# Swapping residues in a nanobody against a Methylosinus DUF6916 protein

The target is a DUF6916 domain-containing protein from Methylosinus.

Target sequence, possibly a single domain: MSIHDIAPRPMTLDEFVPMIGQILLADCNPSPAALELVSAKPLTNHGLTARPPFHLVFRSAPEVLLLPGVYAMRCGEWGPDAIYIEQMASLGFDAPGHYYQAVFN

Starting nanobody, numbered sequentially rather than by an antibody scheme: QVQLQESGGGLVQPGGSLRLSCAASGRTLSDYDASWFRQAPGKEREFVAVAWAGTDETFYADSVQGRFTVSRDDAKNTVYLQMNSLKPEDTAVYYCAILDFDGSEVLGRYWGQGTQVTVSA

Predicted starting complex, target first:
């Protein structure tokens, strides 16, 4: 499934929380990348967003690095859906791998 | 550096109850979302429950909804998982976890060592 075939849709925190600890597959060349959903949490709503905001953290294995961008992601029967992610810094030995965030406002 | 220690596991009959504890040292647990996971033999680790920091909000996996309750005792720097109406499929090693993240950088992922829960007749 190409990212261009996926219609944008609103997503909610509740659909992600059960996937914490599971692997989402992100469509990439030459093959899908595995991203663990590490965290899904609400963010403070300052009354400026149309929906409750939330934050996701993903992790890839050390040998896999995704550039910032929109990826078609799926997990079992969830998706495919388009999610914009960007890499977070991870400098400590206590956090091996590469970490990414997605912010939904 | 944070250290997490689970306790309270054991052998229990179906329909019974257990209360798991996750005690932290090195960090104040109330600053972090605290999550419970479990892993049965031969299966992937799965999400059980989360208590989000800074609110009273919690969320549960469908398989435990209505039977398990996650709570915090900030004075004891401890998170609990009350497990009621236990079933054989709840048999697993249970882990608590936090993510140390300062809003722009992941500083660490911390897991406890796990505590065994066995539900058997």
């Amino acid at each position: 499934m190409s990212i261009h075939d996926i219609a944008p849709r609103p997503m909610t925190l509740d659909e992600f929380v059960p996937m914490i600890g599971q692997i989402l597959l992100a469509d990439c060349n030459p093959s899908p990348a595995a991203l663990e959903l590490v965290s899904a949490k609400p963010l403070t709503n300052h009354g400026l967003t149309a929906r409750p905001p939330f934050h996701l953290v993903f992790r890839s294995a050390p040998e896999v690095l995704l550039l910032p961008g929109v990826y078609a992601m799926r997990c079992g029967e969830w998706g495919p859906d388009a999610i914009y992610i960007e890499q977070m810094a991870s400098l400590g030995f206590d956090a091996p791998g590469h970490y990414y965030q997605a912010v939904f406002n | 550096q944070v250290q997490l220690q689970e306790s309270g596991g054991g052998l229990v009959q179906p329909g019974g109850s257990l209360r798991l504890s996750c005690a932290a040292s090195g960090r104040t647990l109330s600053d972090y979302d605290a999550s419970w996971f479990r892993q049965a033999p031969g299966k992937e680790r799965e999400f059980v429950a989360v208590a989000w920091a800074g609110t009273d909000e919690t969320f549960y996996a469908d398989s435990v909804q209505g039977r398990f309750t996650v709570s915090r005792d900030d004075a004891k720097n401890t998170v609990y998982l009350q497990m009621n109406s236990l079933k054989p499929e709840d048999t697993a090693v249970y882990y608590c976890a936090i993510l140390d993240f300062d809003g722009s950088e992941v500083l660490g992922r911390y897991w406890g060592q796990g505590t065994q829960v066995t539900v058997s007749a």

All structures and binding effects here are computed predictions, untested by experiment.

## Round 1: F59L/L99P

Problem: Make a call on F59L/L99P: keep, cut, or indifferent?

Solution: Cut; predicted binding is far worse than for the starting design, our baseline. There, binder F59 in CDR2 rests against the target's helical D14, V17 and P18, while L99 in CDR3 touches target V38. The variant has no reliable bound pose. Leucine may cover the helix poorly, or proline may distort CDR3.

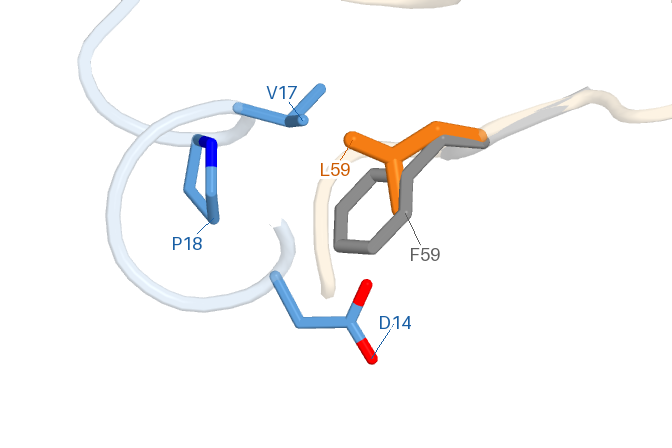
F59L overlaid on the baseline pose by target D14, V17 and P18, with the old side chain gray, the new orange and target residues blue. In every panel, a dashed line is a polar contact in that particular model; the text goes by what most predictions agree on, which may be fewer bonds.

## Round 2: F101Q/R109I

Problem: Does the F101Q/R109I variant still hold onto the target as well as before?

Solution: No, its predicted hold is much weaker. In the baseline's CDR3, F101 lies against target H55 and M88, and R109 forms a salt bridge with target E36 while touching V38 and Y99. The swaps remove a ring and a charge, but the variant cannot be placed confidently and neither loss can be singled out.

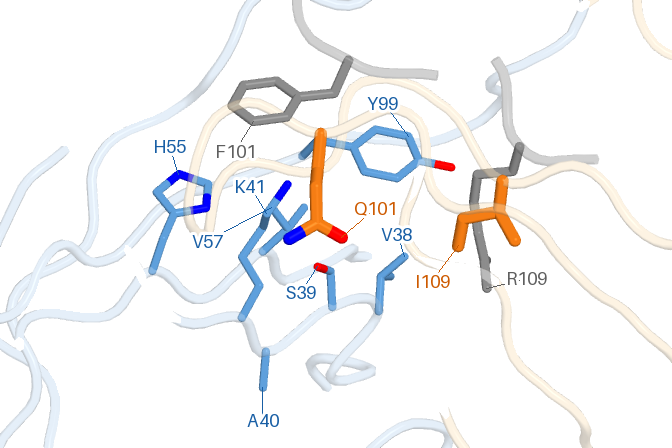
F101Q/R109I overlaid on the baseline pose near target V38, H55 and Y99.

## Round 3: D33Q/G108L

Problem: What is your verdict on D33Q/G108L: a help, a hindrance, or neither?

Solution: A major hindrance, by prediction. Binder D33 in CDR1 forms a salt bridge with target K41, and G108 in CDR3 grazes target D94 and A95. The new contacts are uncertain; glutamine gives up the charge pair, and leucine may crowd the loop.

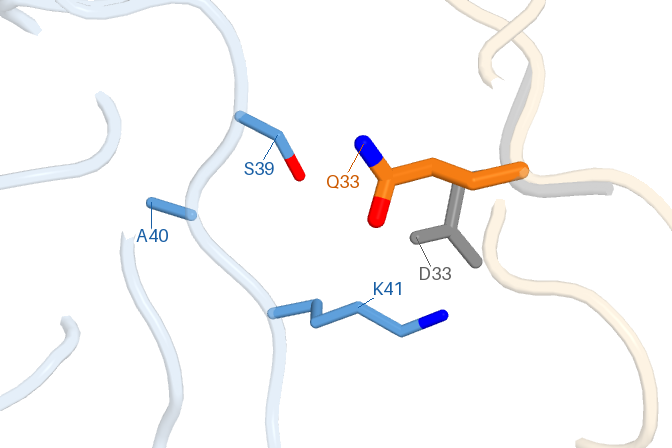
D33Q overlaid on the baseline pose beside target S39, A40 and K41.

## Round 4: D33T

Problem: Tighter or looser binding after D33T?

Solution: Much looser in the model, with no dependable pose. This lone swap shows that binder D33 matters, probably because its carboxylate pairs with target K41 as neutral threonine cannot.

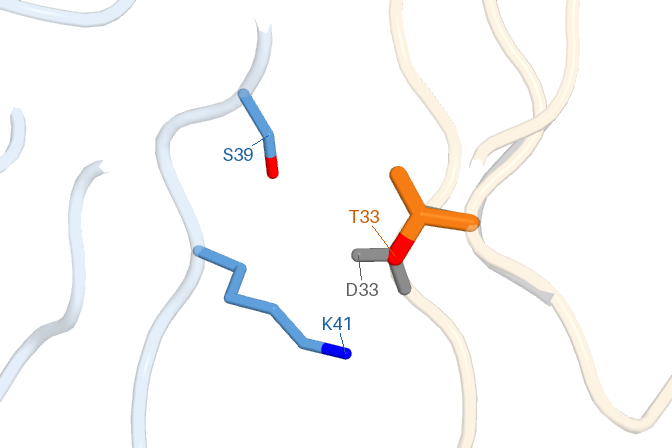
D33T overlaid on the baseline pose beside target S39 and K41.

## Round 5: F59Y/F101Y

Problem: What does F59Y/F101Y do to binding?

Solution: It greatly weakens predicted binding. Each ring gains a hydroxyl, which may be awkward to accommodate against target V17 and P18 or target H55 and M88. Without a trustworthy pose, the cause stays open.

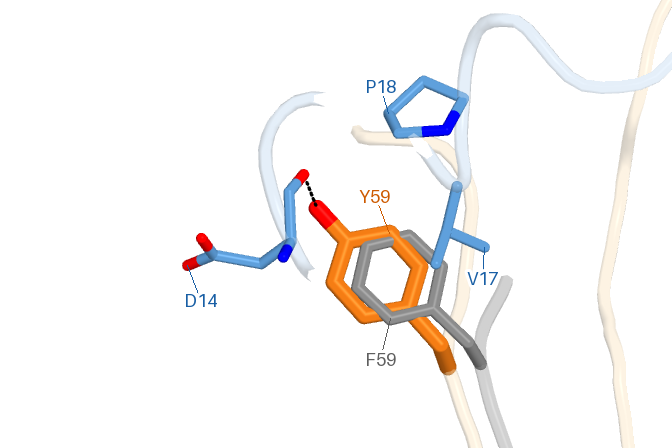
F59Y with target D14, V17 and P18.

## Round 6: G108S/Y110D

Problem: Judge the G108S/Y110D variant: does binding drop?

Solution: Yes, computed binding drops steeply, and the pose is uncertain. Binder Y110 in CDR3 leans on target D94, so aspartate there may bring like charges together. Serine could also restrict a backbone shape that binder G108 allows.

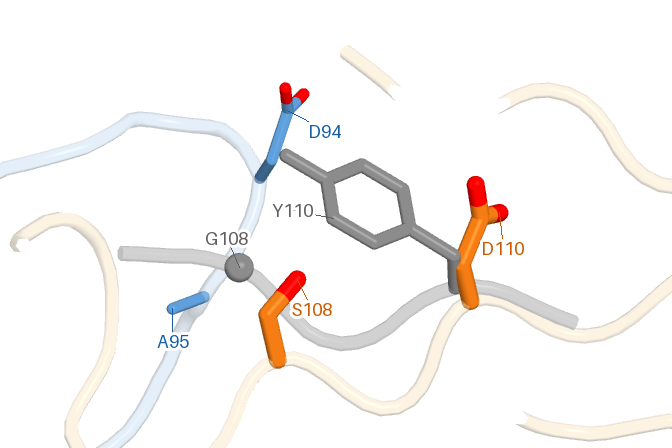
G108S/Y110D overlaid on the baseline pose near target D94 and A95.

## Round 7: F101D

Problem: Your call on F101D: keep, cut, or indifferent?

Solution: Cut; modeled binding worsens sharply, and no convincing complex emerges. A small, charged aspartate presumably cannot replace the ring's contact with target H55 and M88.

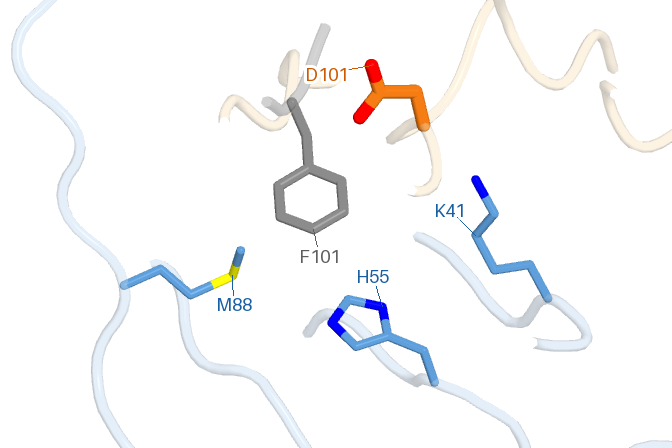
F101D overlaid on the baseline pose with target K41, H55 and M88.

## Round 8: E105R

Problem: Does the E105R variant hold on as well as the baseline?

Solution: No, it is predicted to hold on less well. Binder E105 in CDR3 lies along target loop residues A89 and L91, whereas arginine keeps only A89. Losing L91 may explain the decline, though the charge also reverses.

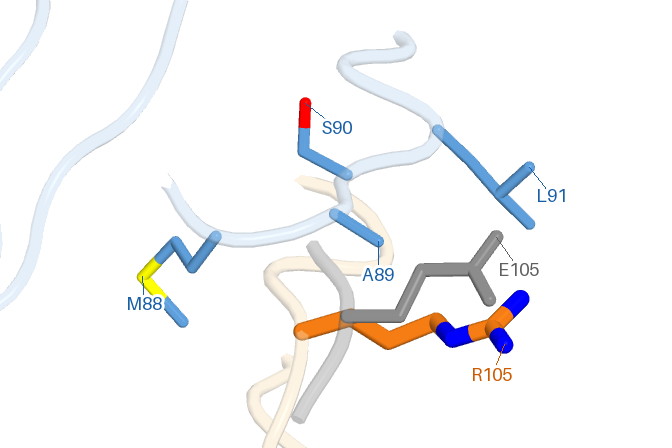
E105R with target M88, A89, S90 and L91.

## Round 9: E57S/F101D

Problem: Is E57S/F101D a help, a hindrance, or neither?

Solution: A large predicted hindrance, with no settled pose. Binder E57 in CDR2 only brushes target P42, and serine there does not make up for F101D. The starting design remains the baseline.

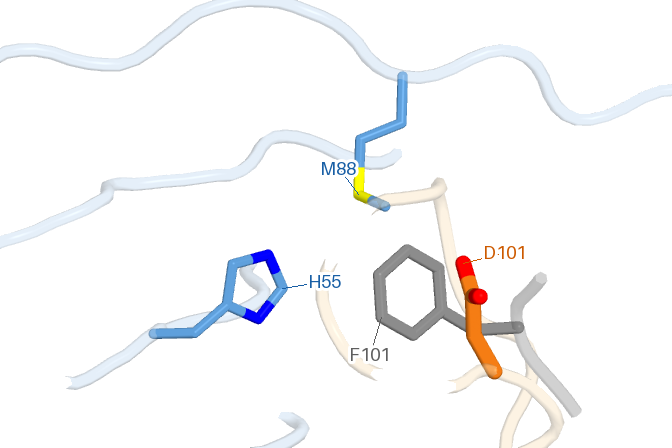
F101D overlaid on the baseline pose beside target H55 and M88.

## Round 10: F101D/L107E

Problem: Tighter or looser binding after F101D/L107E?

Solution: Tighter, the model predicts, and both swaps enter the baseline. Binder D101 leaves target M88, hydrogen-bonds to the strand residues S39 and H55, and meets K41 through packing and a backbone hydrogen bond. In CDR3, where L107 only skims target A95, E107 rests on target L91. Binder L99 also gains contact with target S39, and binder G108 makes a backbone hydrogen bond with target L91.

Since F101D alone fares badly, L107E makes the difference in this pairing, perhaps by seating CDR3 so that aspartate reaches polar partners. L107E alone is untested.

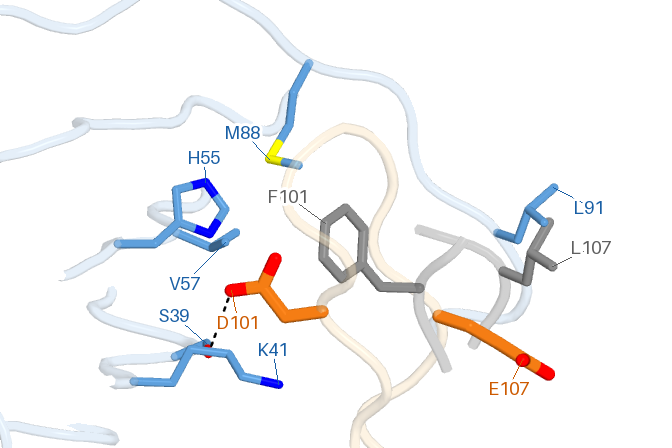
F101D/L107E, with the old binder overlaid on the new pose, near target S39, K41, H55 and L91.

## Round 11: L99D/R109Y

Problem: What does L99D/R109Y do to binding?

Solution: It severely weakens modeled binding, leaving the pose unresolved. Binder L99 covers target V38 and S39, where a charge may be costly to bury. Tyrosine also cannot keep binder R109's salt bridge to target E36. Either swap could be responsible.

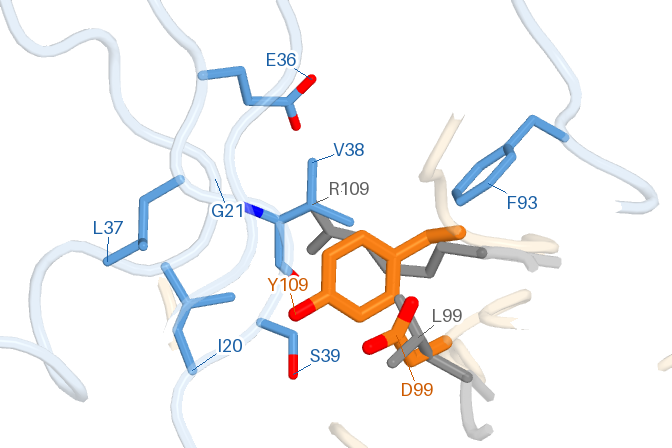
L99D/R109Y overlaid on the baseline pose near target E36, V38 and S39.

## Round 12: D100R

Problem: Judge the D100R variant: does binding drop?

Solution: No, predicted binding climbs, and D100R joins the baseline. Binder D100 in CDR3 has no consistent target contact, and arginine merely grazes target L91, while binder R109 loses its packing against target V38. These contacts do not explain the gain.

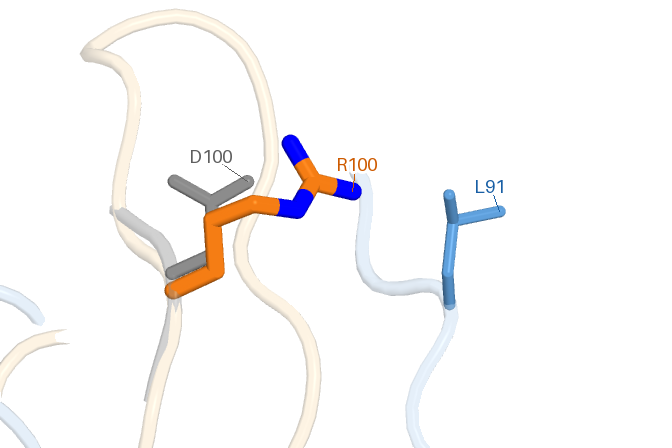
D100R with target L91.

## Round 13: F59Y/G103P

Problem: Make a call on F59Y/G103P: keep, cut, or indifferent?

Solution: Cut; expected binding worsens. Binder Y59 keeps the helix contacts and adds a hydrogen bond to target D14's backbone. In CDR3, G103 skims target H55 and Q101, whereas proline meets target L43. Other contacts grow too, so they do not explain the decline. Burying a hydroxyl or stiffening the loop might carry a cost.

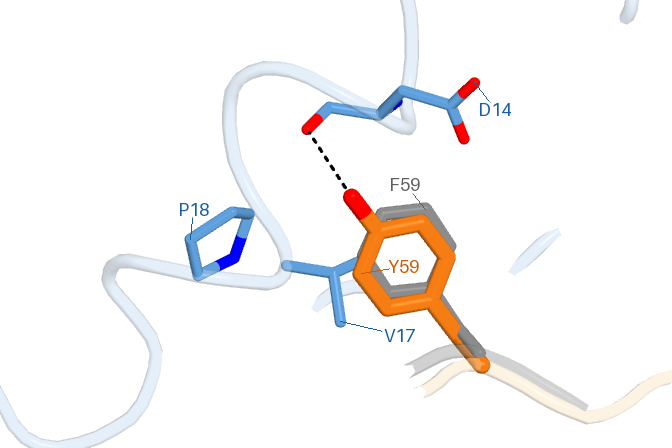
F59Y beside target D14, V17 and P18.

## Round 14: R109N

Problem: Does the R109N variant still hold on as well as before?

Solution: Yes, about as well by prediction, and the baseline keeps R109. That binder arginine now hydrogen-bonds to target V38's backbone, while asparagine only brushes target V38 and D94. The bond appears dispensable here.

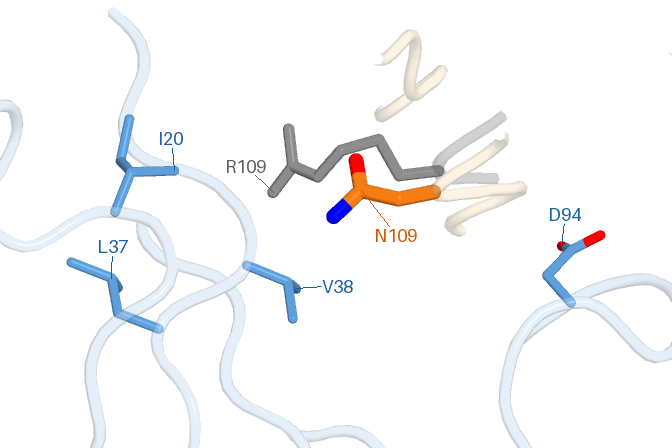
R109N with target I20, L37, V38 and D94.

## Round 15: D33E/F59Q

Problem: Your verdict on D33E/F59Q: a help, a hindrance, or neither?

Solution: A severe hindrance in the model, with no credible pose. Glutamate keeps the charge but may be too long to pair well with target K41. Glutamine replaces the ring on target V17 and P18 with a polar group. Their effects cannot be separated.

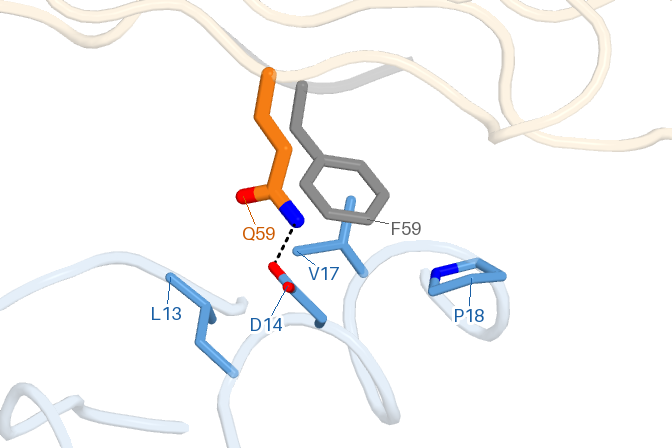
F59Q with target L13, D14, V17 and P18.

## Round 16: D33N/R109K

Problem: Tighter or looser binding after D33N/R109K?

Solution: Far looser, as computed. Binder N33 loses the salt bridge to target K41, and K109 trades the bond to target V38 for glancing contact with G21, E36 and D94. Binder F47 and V106 also lose contact with target I20 and V57, respectively. Given D33T and R109N, the missing negative charge is the likelier cause, though it is not isolated here.

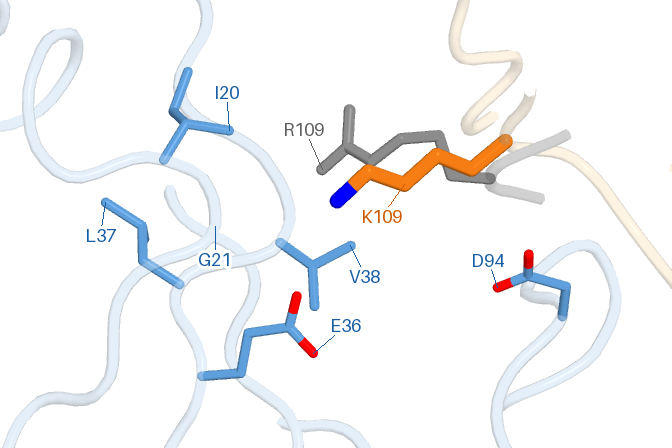
R109K near target G21, E36, V38 and D94.

## Round 17: F59L

Problem: What does F59L alone do to binding?

Solution: It weakens predicted binding greatly, and the variant cannot be placed reliably. Leucine is still hydrophobic, so the target's D14, V17 and P18 patch seems to need phenylalanine's broad, flat shape.

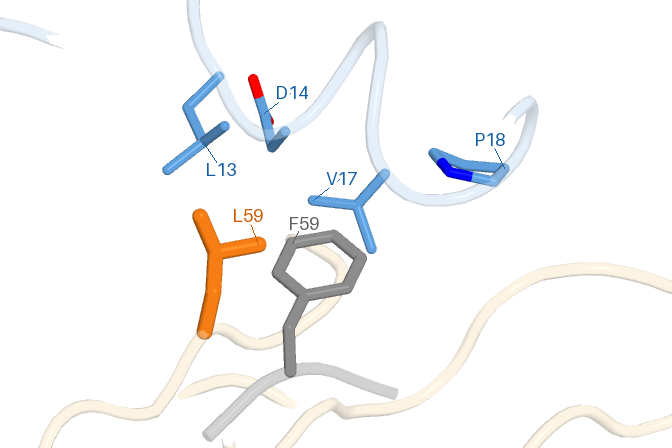
F59L with target L13, D14, V17 and P18.

## What this target wants

The best design carries D100R/F101D/L107E. It is predicted to bind far better than the start, with moderate confidence in its interface.

Final sequence: QVQLQESGGGLVQPGGSLRLSCAASGRTLSDYDASWFRQAPGKEREFVAVAWAGTDETFYADSVQGRFTVSRDDAKNTVYLQMNSLKPEDTAVYYCAILRDDGSEVEGRYWGQGTQVTVSA

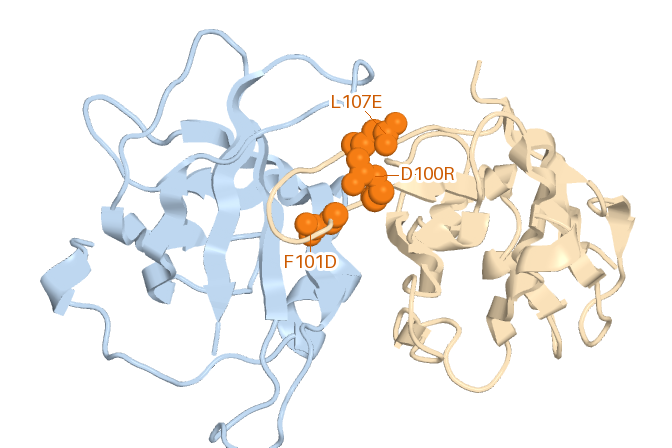
The final complex, with the target pale blue, the binder pale orange and changed side chains as orange spheres.

The predictions favor aspartate at binder position 33, facing target K41, and phenylalanine at 59, covering the target helix. Every variant that alters either fares worse. Binder W52 and framework F37 and F47 add aromatic contact around target L13, V17 and I20, though no swap tests them.

In CDR3, they favor D101 bonding to target S39 and H55, provided E107 accompanies it, and arginine at 100 for unclear reasons. Binder E105, V106 and E107 line the target loop around L91, while position 109 tolerates asparagine in the final design.

They argue against neutralizing binder D33, shrinking F59, putting arginine at 105, or introducing F101D by itself.